Researcher: What is the starting design, and how does it sit on its target?

The target is a GCN5-like N-acetyltransferase: MTETRVHELETEEEWVAAFPVLNQLRTHLDEESYLDYLREMTAEGYRFFAVSVDDEIVSLAGVGVQVNMYYGRHVWVYELVTDADHRSAGHGSKLLSFVEDWAEVNNCELVALSSGLQREDAHRFYEERAGMERASYVYKQPLK

The starting minibinder has 65 residues: SLQRYIDLFRALVKDERAFPAVYQLNAAELEKLVKVARALATPSQGRYVQVVERWYERTKAEEAQ

Here is the predicted structure of the unmutated complex.
């Protein structure tokens, strides 16, 4: 029997277990830098959720509540990734639905994210499956 | 009995960290939690009822497949 569950990752042991899946999205990180970022981000309100199937982590969402003048109180999704061997099984959709519910119980007005311009499959997922709209461009300027 | 679900709903509205426990329930358990949520929710707690109801409908549909 297959057991699917949504749960929060709160310990460094749990974070280490999630790294192989997270690393598929954040390919530039090694385990040490990943853990360093998580320590800093969680201290500032980052929350890290997973879908597991038979105790194997298959999808991850990293989120935080934000407040600003243009979106009000909202949830930003920093990471949303499903393990390559488990894609097209609805895990990403299940996890995003959980995040939307979590945002609602946190009295948020919306859920927002940005997605790299090259990620065409992700764009189709957000627009066609998740019903999200394109809202704005993100501009960045490297600094030295 | 419903006491387990009364306790869960009260925990949920007090501390959102209880929230993931809702997502581990099967449809029969969620049906009981929905009844409890509807009976106990104050007007300001409507969002919790809506969330539990949506997850119940999703879980029920998945179990029927």
């Amino acid at each position: 029997m297959t057991e699917t569950r949504v749960h929060e990752l709160e310990t460094e042991e749990e974070w280490v277990a999630a790294f192989p899946v997270l690393n598929q999205l954040r390919t530039h990180l090694d385990e040490e830098s990943y853990l360093d970022y998580l320590r800093e981000m969680t201290a500032e309100g980052y929350r890290f959720f997973a879908v597991s199937v038979d105790d194997e982590i298959v999808s991850l969402a990293g989120v935080g509540v934000q407040v600003n003048m243009y979106y009000g109180r909202h949830v930003w999704v920093y990471e949303l990734v499903t393990d390559a061997d488990h894609r097209s099984a609805g895990h990403g959709s299940k996890l995003l639905s959980f995040v939307e519910d979590w945002a609602e119980v946190n009295n948020c007005e919306l859920v927002a994210l940005s997605s790299g311009l090259q990620r065409e499959d992700a764009h189709r997922f957000y627009e066609e499956r998740a019903g999200m709209e394109r809202a704005s461009y993100v501009y960045k300027q490297p600094l030295k | 009995s419903l006491q387990r679900y009364i306790d869960l709903f009260r925990a949920l509205v007090k501390d959102e960290r209880a929230f993931p426990a809702v997502y581990q329930l099967n449809a029969a358990e969620l049906e009981k939690l929905v009844k409890v949520a509807r009976a106990l929710a104050t007007p300001s707690q409507g969002r919790y009822v809506q969330v539990v109801e949506r997850w119940y409908e999703r879980t029920k549909a998945e179990e029927a497949q």

Modeller: All structures and outcomes here are predicted by a model, and none is measured. The binder's second and fourth helices lie against a target helix and nearby strands. From helix 2, E16 pairs with target R47, while F19 and Y23 cover a patch around target V6, F98 and W102. From helix 4, the binder's own R47, Y48 and V51 gather around target V105, and R54 forms salt bridges with target D101 and E104.

Researcher: What does E16D do?

Modeller: It is computed to be favorable and becomes the baseline. Aspartate keeps the salt bridge to target R47 and the hydrogen bond to W102, and adds a hydrogen bond to N106. Binder P20 and Q24 also reach the target strands, so the shorter acid may seat helix 2 closer.

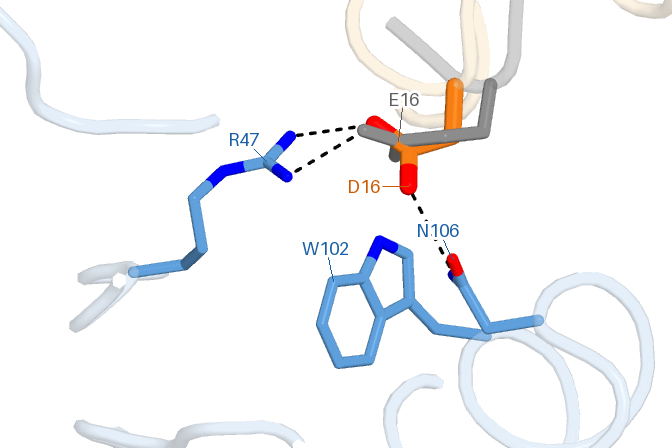
E16D beside target R47, W102 and N106, with the old side chain gray, the new one orange and target residues blue. Here and below, any dashes link polar atoms that lie close in one sampled model; the text counts only contacts that most of the models share.

Researcher: And R17H, R47T, V51H and R58K together?

Modeller: That design is computed to be strongly unfavorable. In the baseline, binder R17 pairs with target E8 and E10, binder R58 pairs with target D101, and the other changed positions rest on target E104 and V105. The variant cannot be placed reliably, and no single change can be blamed.

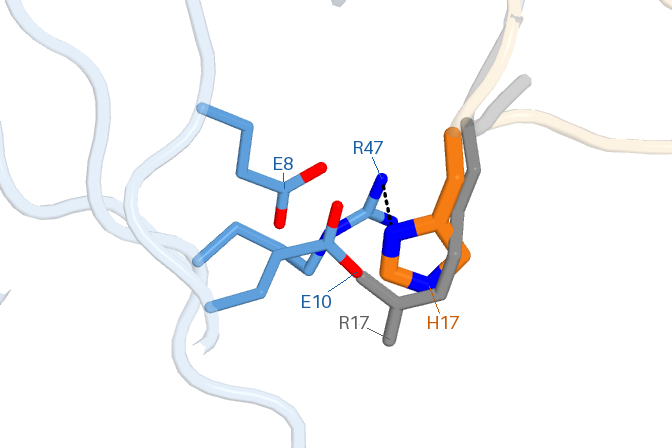
R17H with target E8, E10 and R47.

Researcher: What about D16N, R17D, Y48H and R54Y?

Modeller: These too are computed to be highly unfavorable, leaving the binder's placement uncertain. Binder D16, R17 and R54 all form salt bridges in the baseline, so removing or reversing their charges plausibly contributes.

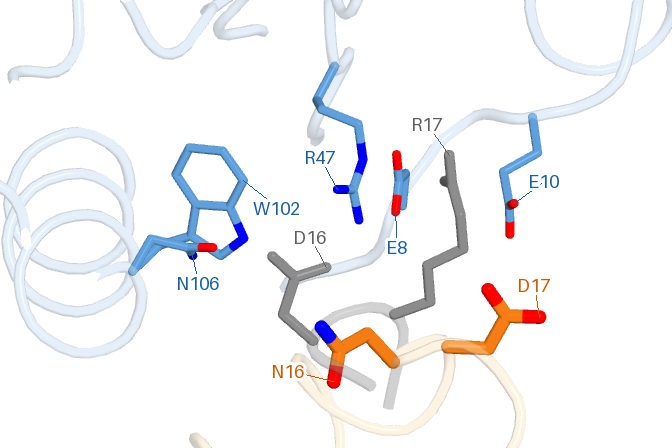
D16N and R17D with target E8, E10, R47, W102 and N106.

Researcher: How does Q24K fare?

Modeller: It is computed to be unfavorable. Glutamine lies against target R5 and hydrogen-bonds to the backbone of V6. Lysine gives that up and brings a positive charge near the arginine, which probably repels it.

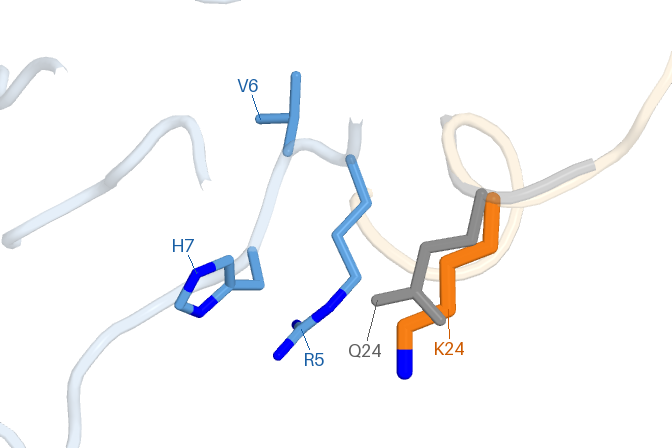
Q24K near target R5, V6 and H7.

Researcher: What happens with F19L?

Modeller: The change is computed to be favorable and is carried forward. Leucine still touches target F98, D101 and W102, but not V105. Binder P20 loses contact with target H7 and F49, and binder E62 its salt bridge to target K94, so the contacts don't explain the gain.

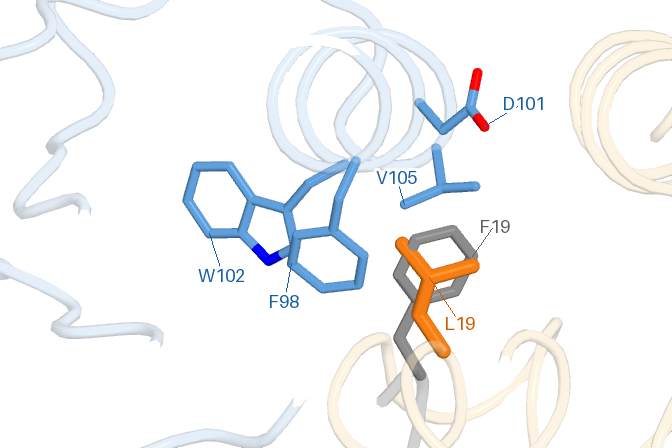
F19L against target F98, D101, W102 and V105.

Researcher: And Y23F?

Modeller: It is computed to be neutral, so tyrosine stays. In this baseline tyrosine touches only target V6. Phenylalanine also reaches target F98 and D101, without evident benefit, and the hydroxyl appears dispensable here.

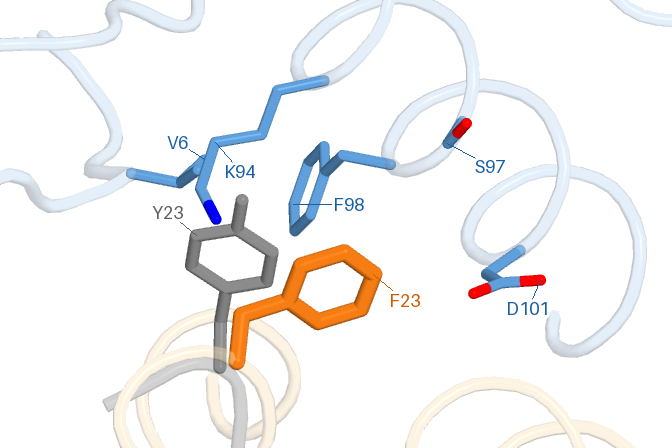
Y23F among target V6, K94, S97, F98 and D101.

Researcher: What of R17N, L19I, R47K and V51E?

Modeller: The combination is computed to be very unfavorable, with no dependable binding position. It removes the arginine that pairs with target E10 and puts an acid where binder V51 meets target D101 and E104. Charge mismatch is a plausible cause, though the changes cannot be separated.

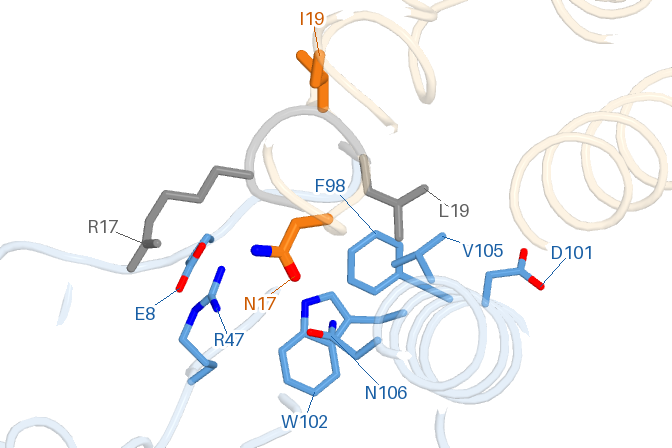
L19I and R17N, laid onto the earlier design's pose, with target E8, R47, F98, D101, W102, V105 and N106.

Researcher: How about P20L?

Modeller: Computed to be favorable, it joins the baseline. Proline touches just target F98, whereas leucine spans V6, H7, F49 and F98. The larger side chain probably fills the mostly hydrophobic space between the target's strands and helix.

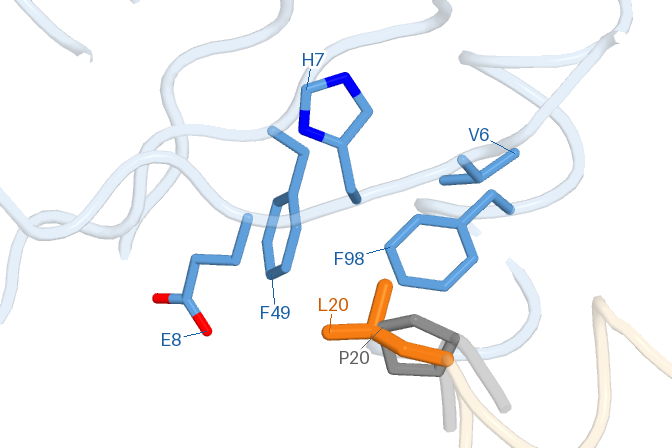
P20L with target V6, H7, E8, F49 and F98.

Researcher: What does D16Y do?

Modeller: It is computed to be strongly unfavorable. Tyrosine hydrogen-bonds to target R47, but the salt bridge goes, as do the hydrogen bonds to target W102 and N106. Resting a ring on those residues seems a poor substitute.

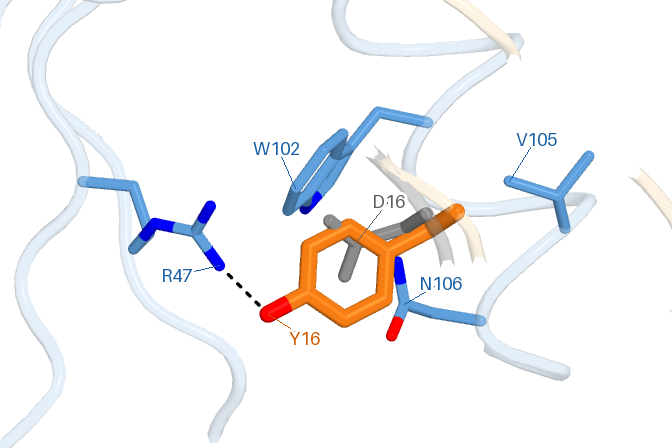
D16Y beside target R47, W102, V105 and N106.

Researcher: And K35G?

Modeller: The computed effect is about neutral, and the baseline stands. This position is on binder helix 3, where neither residue keeps contact with the target.

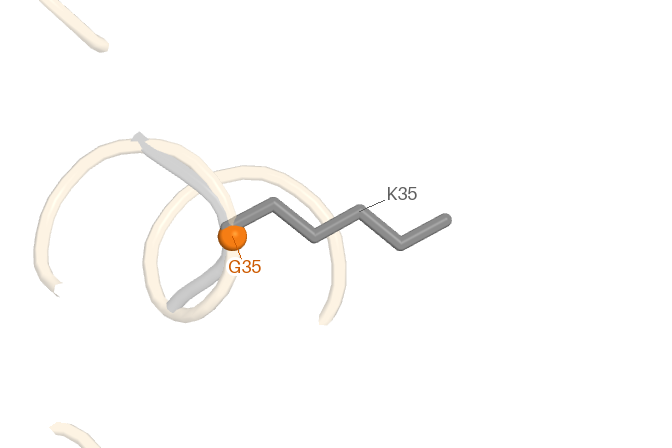
K35G, with no target residue near enough to draw.

Researcher: How does D16M compare with the baseline?

Modeller: Methionine is computed to be highly unfavorable. It lies against target W102, V105 and N106 but makes none of aspartate's polar links, which suggests this site needs charge and hydrogen bonding more than bulk.

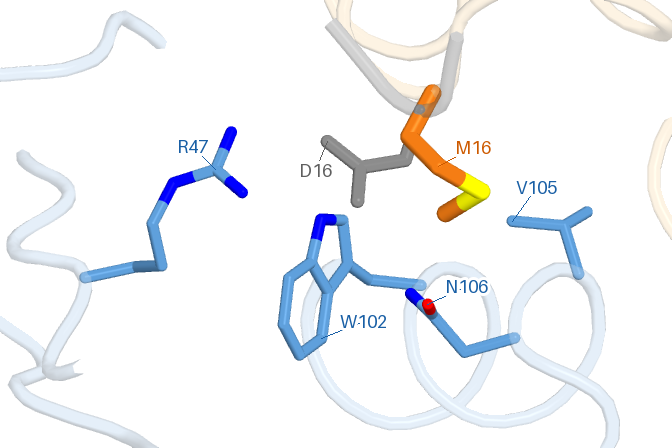
D16M beside target R47, W102, V105 and N106.

Researcher: What about Y23I?

Modeller: That change is computed to be unfavorable. Tyrosine now touches target V6, F98 and D101, and hydrogen-bonds to the last. Isoleucine keeps the hydrophobic partners but loses D101, perhaps because it lacks the ring's reach.

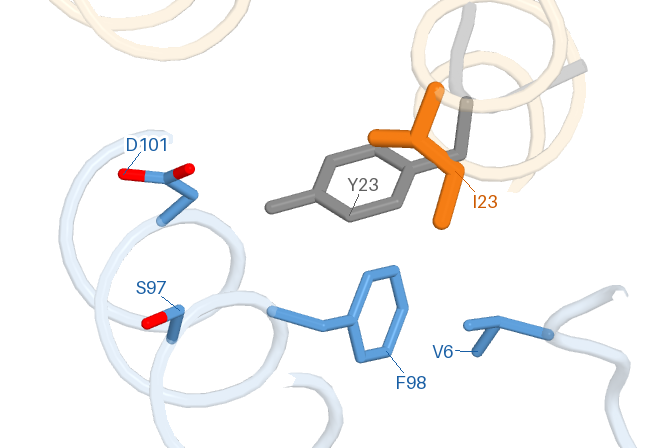
Y23I with target V6, S97, F98 and D101.

Researcher: And Y48L?

Modeller: It is also computed to be unfavorable. Either side chain touches target V105, but with leucine, binder V51 loses that residue and binder R58 loses its salt bridge to target D101. Helix 4 may shift, at a cost that a new salt bridge from binder R47 to target E104 doesn't repay.

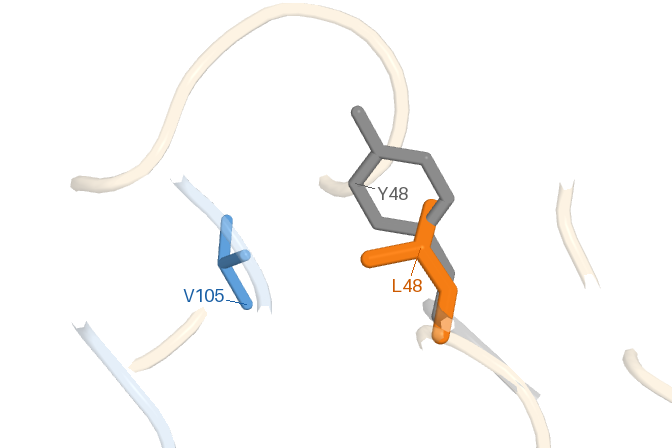
Y48L next to target V105.

Researcher: What comes of Y23E?

Modeller: The design is computed to be unfavorable. Glutamate gains a salt bridge to target K94 and a hydrogen bond to the backbone of V6, yet leaves F98 and D101. Aromatic packing there appears to be worth more.

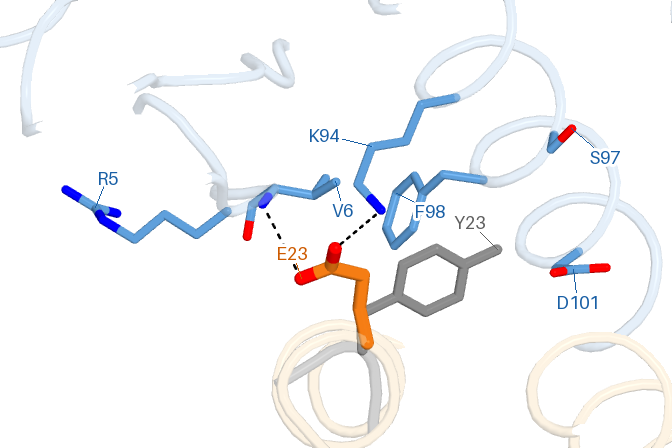
Y23E among target R5, V6, K94, S97, F98 and D101.

Researcher: How do R38K, A41G, Q50R and W55V fare?

Modeller: Together they are computed to be favorable, and all enter the baseline. Binder Q50 only grazes target E104, whereas R50 forms a salt bridge with it. Binder position 55 trades a glancing contact with target K94 for one with D101, and positions 38 and 41 have no lasting target contact. The salt bridge may help, but no design isolates it.

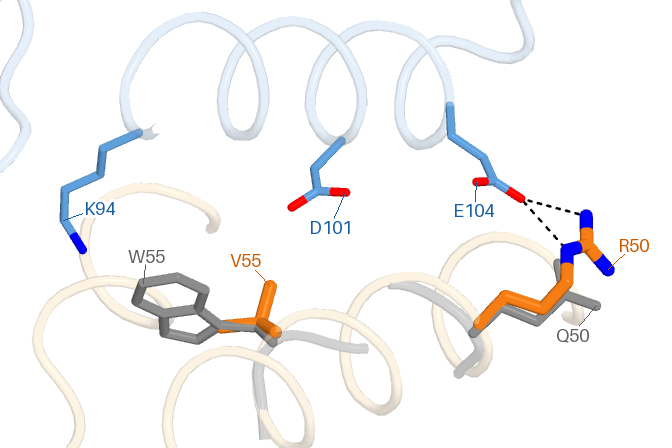
Q50R and W55V with target K94, D101 and E104.

Researcher: And D16H, R47S, R54K and R58K?

Modeller: This set is computed to be strongly unfavorable. Histidine loses the links to target R47 and W102, and serine loses the binder arginine's hold on target E104, V105 and N107. Both lysines preserve their salt bridges. Position 16 is a likely contributor, given the single changes there.

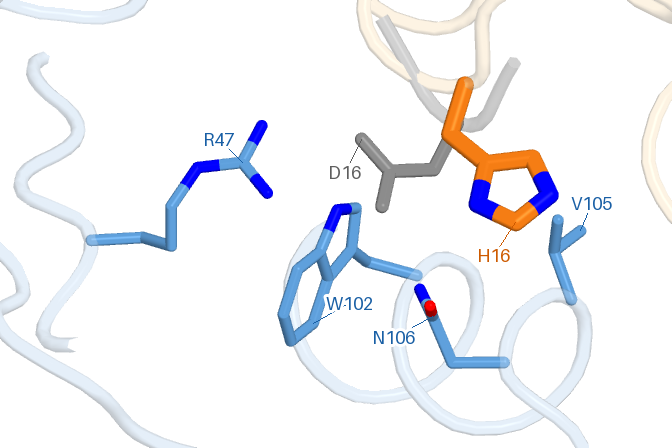
D16H near target R47, W102, V105 and N106.

Researcher: What about R47Q in the binder?

Modeller: It is computed to be roughly neutral, so arginine stays. Glutamine loses target V105, including the backbone hydrogen bond, but still touches E104 and hydrogen-bonds to N107, which may compensate.

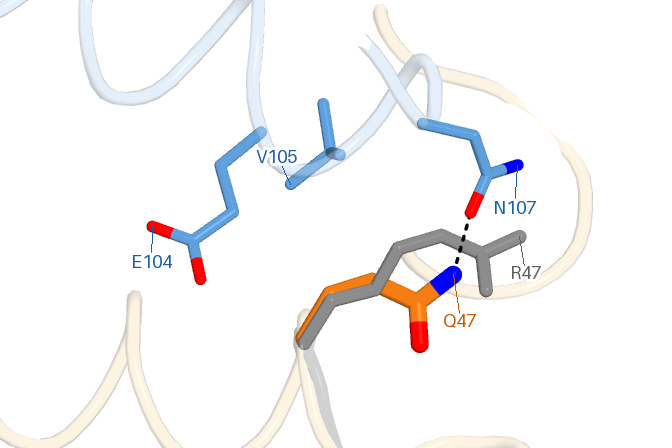
R47Q with target E104, V105 and N107.

Researcher: Which design is best overall?

Modeller: The one carrying E16D, F19L, P20L, R38K, A41G, Q50R and W55V. It is computed to be far more favorable than the start, with a confidently predicted interface.

Its sequence is: SLQRYIDLFRALVKDDRALLAVYQLNAAELEKLVKVAKALGTPSQGRYVRVVERVYERTKAEEAQ

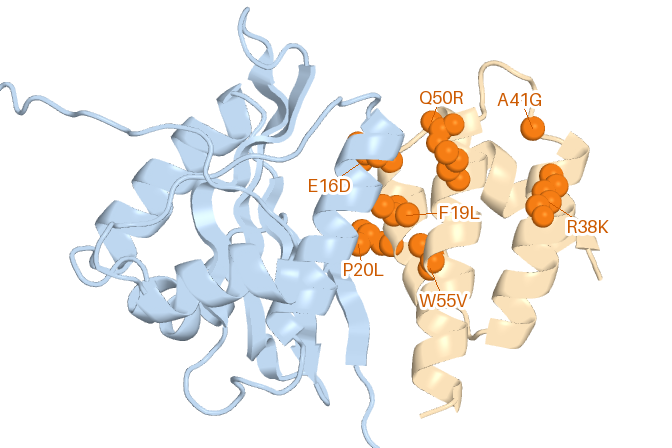
The whole final complex, with the target pale blue, the binder pale orange and side chains that differ from the start as orange spheres.

Researcher: So what does this target want from a binder?

Modeller: On binder helix 2, the predictions favor a short acid at 16, linking target R47, W102 and N106. They favor leucines at 19 and 20 around target F98, and an aromatic ring at 23. Binder R17 pairs with target E8 and E10, though it is never changed alone.

On helix 4, the favored design sets tyrosine at 48 and valine at 51 against target V105, while arginines at 50, 54 and 58 meet the target's acidic D101 and E104. Of these, only position 48 is varied alone. Binder position 47 accepts arginine or glutamine.

The predictions argue against bulky uncharged residues at 16 above all, and also against isoleucine or glutamate at 23, leucine at 48, and a positive charge at 24 beside target R5.